# Reshaping a nanobody against the mRNA interferase MazF

An arginine on a loop of MazF, an mRNA interferase from Desulfomicrobium, meets opposite charges on the starting nanobody: an aspartate pairs with it, while another arginine sits close by.

Target sequence: MIKRGDIFVMPFPFTDLKNAKVRPVLVLSSLPGNDCIVCMLTTQPSRSQYAVPLSPNDTKNAAVRPGLIRVDRIVTCEDRIFLKKIDELKPDKLQETLDATKTVFD

Starting nanobody: QVQLVQSGGGLVQAGGSLRLSCAASVRISSLDVMGWYRQAPGKQRELVADIFRSGIKNYADSGKGRFTISRDNAKNTVYLQMNRLKPEDTAVYYCHALNLDDISWLAWGQGTQVTVSS

The predicted pose of the binder on its target:
């Protein structure tokens, strides 16, 4: 069952099927019909006010690299494109992230 | 590019043990996740166990307490020790590896059959 706070990897286009290029995403919401609203994780710097700091200490498996949660980079996708669940945000970081997501719409 | 070569499967009686091996063509100490999935005929591929760069291990409920994942960085190999095997553990087992650095990728091994007879 996919839930808010889950971290998955999903494919980039134009990759070799055997060694697929992937990107990490954070689930913000699970929708009816097997859709999810996700936002991007990145290791690249950003000056956006909507970038939430992320460290391995913020997740259950410490499987993420230090970086940013881009709550302003939102995509709806079907859950079938997820290749693997790799982590989950801990509760405090999840709440911080959801609060930041709300500010995108203020 | 990355090759994962599996070994160690086979036929075993219920209650027995097997150790699966997965050797990588890259240094496994730099990988974010390595682990195992399995797929029985007519079923979806399901997680069995992961080992993370941090040393944290994650086990699916079906094998918890019976399976142990470990890694040997010197041999570039991850192992799945499977004890007290049951007929429902019969499946093809797939090793996988994930890297999340500047060029993020996910790779799979070729699969190895595990058959547990009653």
């Amino acid at each position: 069952m996919i839930k808010r706070g889950d971290i998955f990897v999903m494919p980039f286009p134009f990759t070799d099927l055997k060694n697929a290029k992937v990107r990490p995403v954070l689930v913000l919401s699970s929708l009816p019909g097997n859709d999810c609203i996700v936002c991007m994780l990145t290791t690249q710097p950003s000056r956006s006010q909507y970038a939430v700091p992320l460290s391995p200490n913020d997740t259950k498996n410490a499987a993420v690299r230090p970086g940013l949660i881009r709550v302003d980079r939102i995509v709806t996708c079907e859950d079938r494109i997820f290749l693997k669940k790799i982590d989950e945000l801990k509760p405090d970081k999840l709440q911080e992230t959801l609060d930041a997501t709300k500010t995108v719409f203020d | 590019q990355v090759q994962l070569v599996q070994s160690g499967g086979g036929l075993v009686q219920a209650g027995g043990s097997l150790r699966l091996s997965c050797a990588a063509s890259v240094r496994i100490s730099s990988l974010d996740v390595m682990g195992w999935y399995r797929q029985a005929p007519g079923k979806q591929r399901e997680l069995v166990a992961d080992i993370f760069r941090s040393g944290i291990k994650n086990y699916a409920d079906s094998g918890k307490g019976r399976f142990t994942i470990s890694r040997d960085n010197a041999k570039n190999t991850v192992y799945l020790q499977m004890n007290r095997l049951k007929p429902e553990d019969t499946a093809v087992y797939y090793c996988h590896a994930l890297n999340l650095d500047d060029i993020s990728w996910l790779a799979w091994g070729q699969g190895t059959q595990v058959t547990v007879s009653s």

All structures and binding effects here are predictions, not measurements. Numbering runs sequentially along each chain, without an antibody scheme.

That target arginine is R65, and its neighbours on the binder are D32 in CDR1 and R53 in CDR2. CDR2 also rests on target N61 and A63, while CDR3 lies along the target's strands, pairing backbones with A20 and V22. Binder D50 and H96 hold target K84.

Each trial modifies the parent, the best design so far, and its changes carry forward only if it ranks better.

## Trial 1: F52->S and R53->K

In CDR2, F52 rests against target N61 and A63, and R53 lies near target R65. The variant ranks far worse. S52 hydrogen-bonds to the N61 backbone and still touches A63, while K53 leaves a positive charge beside R65. Losing the aromatic surface may be the cost, though the changes are not separated.

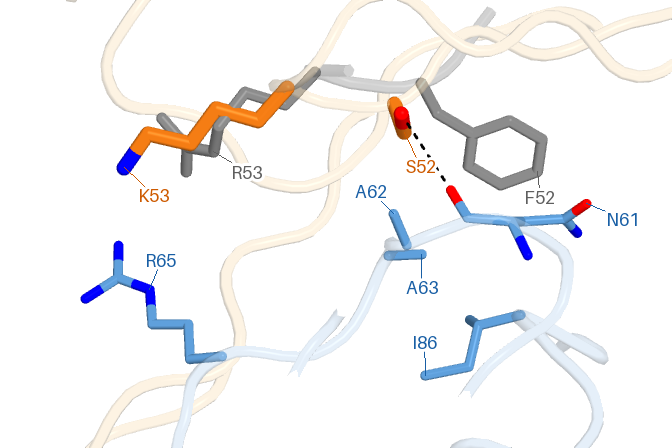
F52->S and R53->K near target N61, A63 and R65, with old side chains gray, new ones orange and target residues blue. In every panel, a dashed line is a polar contact in that particular model; the description keeps to bonds found in a majority of the models.

## Trial 2: I103->E and S104->Y

In CDR3, I103 grazes target K21, and S104 touches target V22 and pairs with its backbone. The design ranks about level with the parent. Y104 keeps that pairing, spreads over target R23 and P24 and hydrogen-bonds to T43, while E103 hardly engages K21. Binder D101 gains a salt bridge to target R65. Why these additions bring no benefit is unclear.

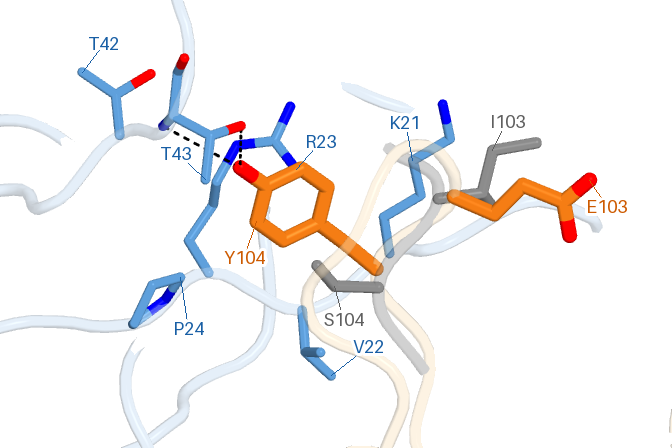
I103->E and S104->Y beside target K21, V22, P24 and T43.

## Trial 3: I56->F and L100->Q

I56 in CDR2 leans on target N61, and L100 in CDR3 brushes target V9, A63, R65 and I86. This is expected to be a much weaker binder. No reliable pose emerges, so crowding by the ring, or a polar amide among mostly nonpolar neighbours, can only be suspected.

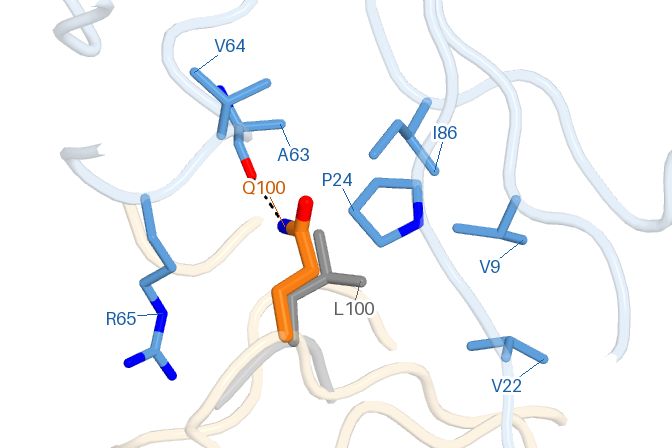
L100->Q among target V9, A63, R65 and I86.

## Trial 4: F52->S and S104->W

Binder F52 covers target N61 and A63, and binder S104 pairs with target V22. Replacing both ranks far worse, and the complex cannot be placed with confidence. Serine at 52 also features in the poor result of trial 1, so the tryptophan need not be responsible.

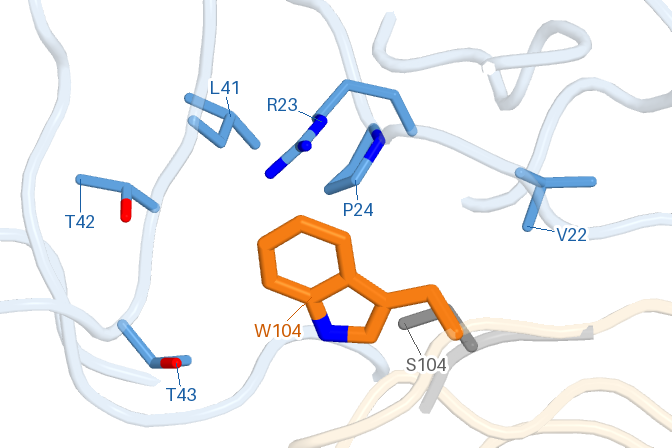
S104->W near target V22, R23, P24 and T43.

## Trial 5: F52->W and S54->E

Both CDR2 residues meet target N61, F52 with its ring and S54 through a hydrogen bond to the backbone. A far weaker binder is predicted, with no dependable pose. This stretch may have little room for larger side chains.

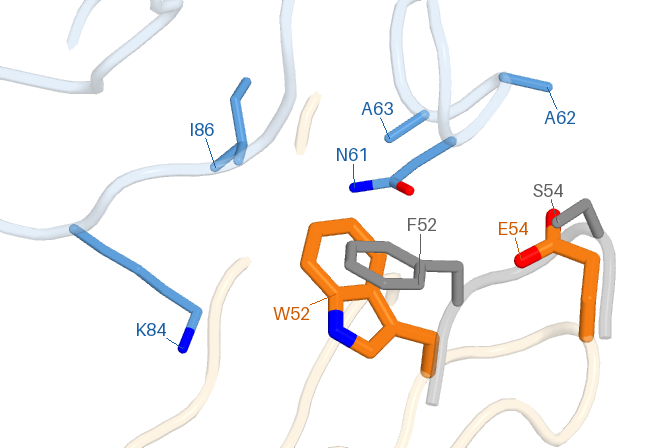
F52->W and S54->E by target N61, A62 and A63.

## Trial 6: L98->I and S104->Y

In CDR3, L98 sits on target V9 and I86, and S104 pairs with target V22. The result ranks worse. I98 touches target V9 and K84 but leaves I86. Y104 makes the side-chain contacts of trial 2, now without the backbone bond. Branching nearer the backbone at 98 may shift the loop out of alignment.

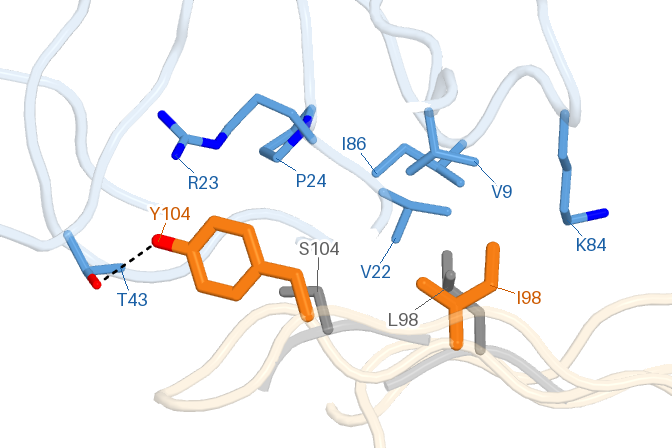
L98->I and S104->Y with target V9, V22, P24, K84 and I86.

## Trial 7: F52->Y and L100->N

Binder F52 lies against target N61 and A63, while binder L100 skims target V9, A63, R65 and I86. Weaker binding is expected. Y52 retains the packing and adds a hydrogen bond to N61, and N100 bonds to the A63 backbone. These bonds may not repay the cost of stripping water from polar groups.

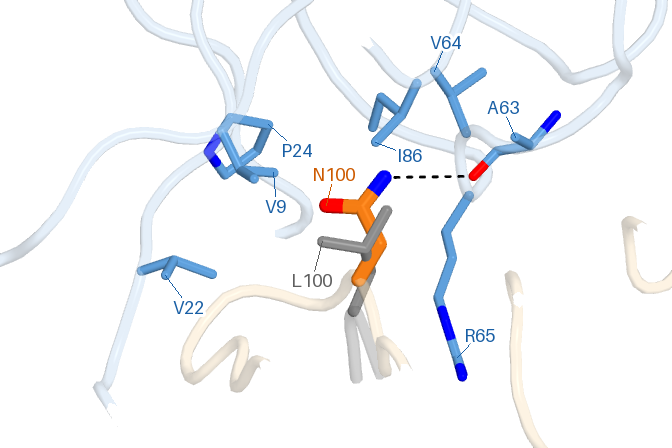
L100->N near target V9, A63, R65 and I86.

## Trial 8: N99->E and L106->S

In CDR3, N99 lightly touches target R65, while L106 pairs with the backbone of target A20 and rests on L83. The pair ranks worse than the parent. E99 forms no salt bridge, and S106 loses the backbone bond and most of the packing. Binder H96 and L98 also lose packing against target K84 and I86, respectively, suggesting that the leucine helps seat CDR3.

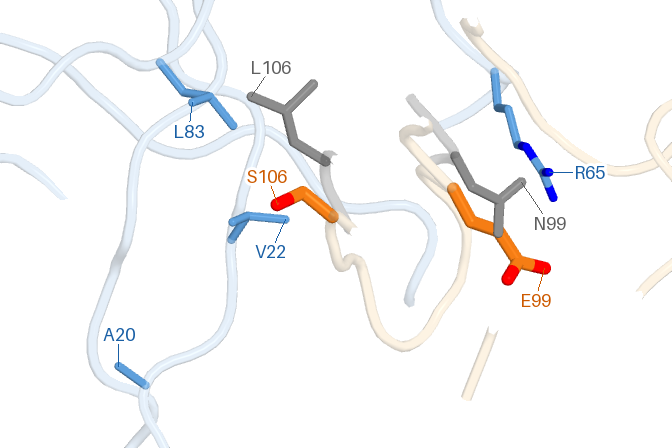
N99->E and L106->S with target A20, V22, R65 and L83.

## Trial 9: K57->I and S104->M

K57 in CDR2 has no lasting contact with the target, and S104 in CDR3 pairs with target V22. The variant is expected to be a stronger binder and becomes the parent. M104 keeps the backbone bond and lies across target V22 and P24, binder D101 forms a salt bridge with target R65, and I57 makes no steady contact. A flexible, nonpolar side chain plausibly suits this valine and proline surface, though an indirect contribution from I57 remains possible.

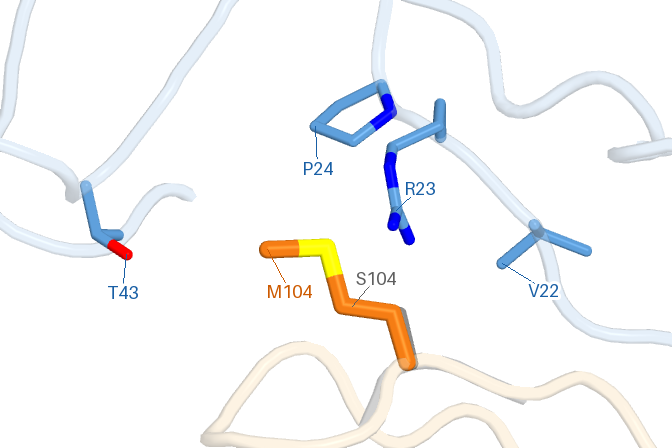
S104->M beside target V22, R23, P24 and T43.

## Trial 10: V33->I and L100->I

V33 in CDR1 just reaches target K84, and L100 in CDR3 loosely borders target V9, A63, R65 and I86. Against the new parent, this ranks worse. Both isoleucines press on I86, and I33 also on K84, but hydrogen bonds from binder S30 to target R65 and from binder S54 to target N61 disappear. The added packing may displace the binder from the target loop.

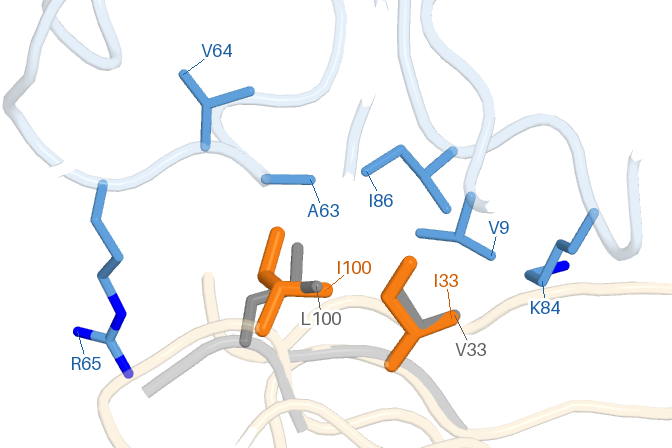
V33->I and L100->I around target V9, R65, K84 and I86.

## Trial 11: S54->E and L100->I

Binder S54 bonds to the backbone of target N61, while binder L100 makes only glancing contacts. The design ranks far worse and has no trustworthy pose. Each change has already appeared in a losing pair, and removing the small hydroxyl at 54 may loosen the hold on the target loop.

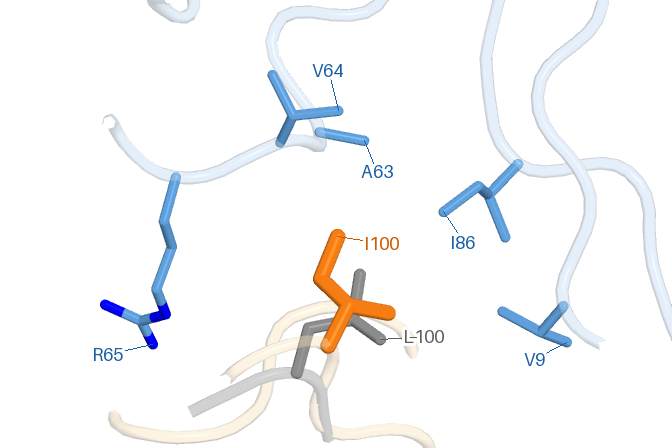
L100->I near target V9, A63, R65 and I86.

## Trial 12: H96->P and L98->M

Early in CDR3, H96 lies against target K84 and hydrogen-bonds to it, and L98 covers target V9 and I86. Predicted binding is much weaker, and the pose is unresolved. Proline cannot reproduce the histidine's bond and may distort the strand leading into CDR3.

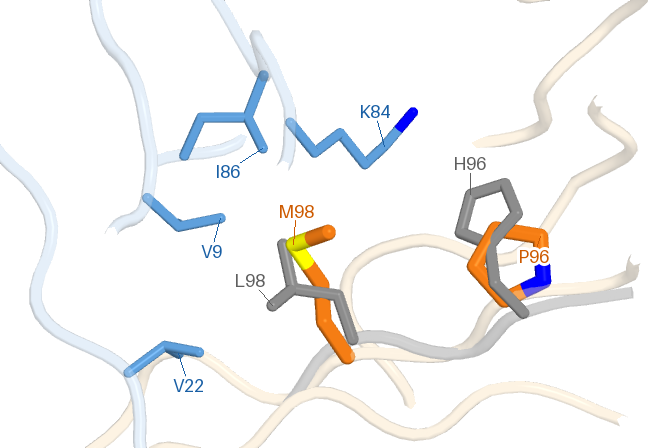
H96->P and L98->M facing target V9, K84 and I86.

## Trial 13: H96->E and D101->W

Binder H96 holds target K84, and binder D101 forms a salt bridge with target R65. Together the changes rank far worse. With no convincing pose, contacts cannot explain why, although disturbing the partners of both basic residues is a plausible cause.

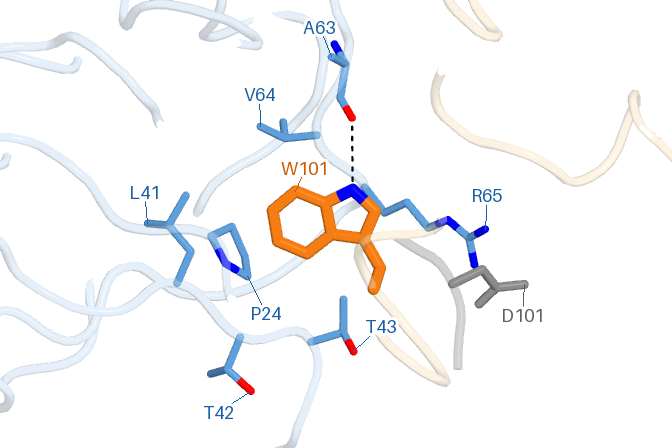
D101->W near target P24, T43 and R65.

## Trial 14: D32->K and H96->D

D32 in CDR1 pairs with the charge of target R65, and H96 in CDR3 bonds to target K84. A much weaker binder is expected. K32 touches target A63 instead, and binder D102 takes up a salt bridge with R65. D96 bridges to K84, but binder D50 loses its own bridge there, and binder S30 its bond to R65. The new charge pairs seem to replace existing ones without strengthening the network.

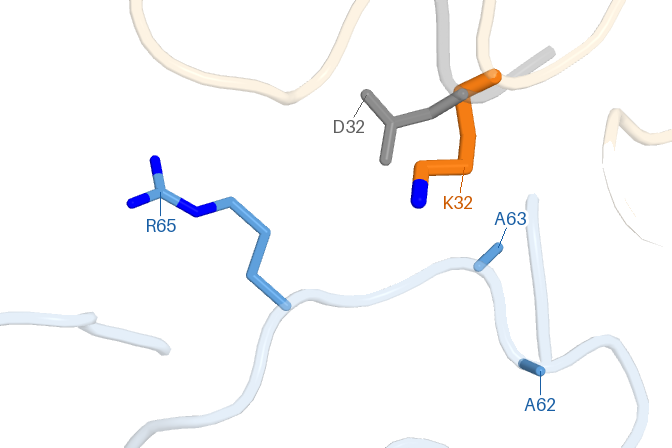
D32->K beside target A62, A63 and R65.

## Trial 15: D32->W and H96->E

The changes again replace the binder's D32 salt bridge to target R65 and its H96 hydrogen bond to target K84. The variant ranks far worse. W32 covers target A63, V64 and R65 and bonds to the A63 backbone, E96 forms a salt bridge with K84, and binder S30 loses its bond to R65. Extra surface may not compensate for the missing aspartate, but every design lacking H96 also fares badly, so either change could be responsible.

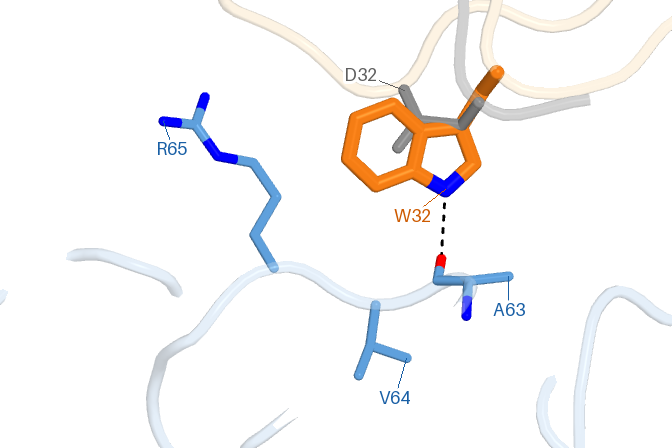
D32->W against target A63, V64 and R65.

## Trial 16: D101->G and I103->D

In CDR3, D101 rests on target R65 and pairs with its charge, while I103 scarcely meets target K21. This design ranks better and becomes the parent. D103 forms a salt bridge with K21. G101 largely releases R65, which gains a hydrogen bond from binder N99. Glutamate at 103 makes no such bridge in trial 2, so charge alone seems insufficient: the shorter side chain, the glycine's flexibility or both may set the geometry.

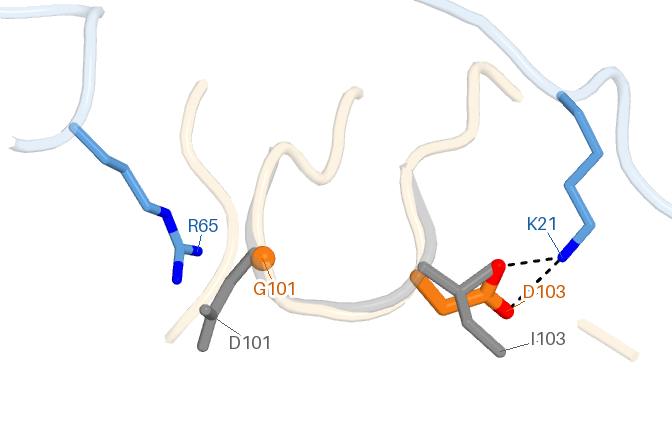
D101->G and I103->D with target K21 and R65.

## The resulting design

The best design comes from trial 16 and carries K57->I, D101->G, I103->D and S104->M. It ranks far better than the start, and its interface is predicted with moderate confidence.

Final sequence: QVQLVQSGGGLVQAGGSLRLSCAASVRISSLDVMGWYRQAPGKQRELVADIFRSGIINYADSGKGRFTISRDNAKNTVYLQMNRLKPEDTAVYYCHALNLGDDMWLAWGQGTQVTVSS

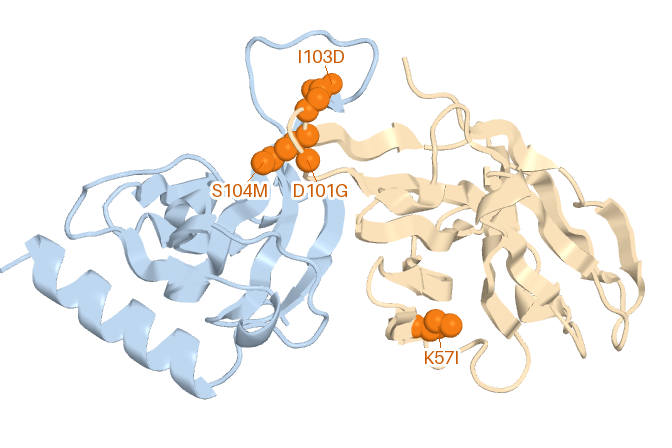
The whole final complex, with the target pale blue, the binder pale orange and side chains that differ from the start as orange spheres.

## What this target wants from a binder

The predictions favor acidic or hydrogen-bonding partners for the target's basic residues. Target R65 is held by binder D32, N99 and the backbones of S30 and L100. Target K84 is met by binder Y37, D50 and H96, and target K21 by binder D103.

Along the target's strands, they favor nonpolar side chains and intact backbone pairing: binder L98 on target V9 and I86, binder M104 on target V22 and P24, and binder L106 on target L83, with backbone bonds to target V22 and A20. Around target N61, they favor keeping the binder's phenylalanine at 52, small serine at 54 and isoleucine at 56.

The changes to avoid are replacements of binder D32, F52, S54, H96, L98 or L100, and a small polar residue at 106. All were tried in pairs, so individual blame remains uncertain. Across this site, added contacts tend not to help when the surrounding hydrogen bonds are lost.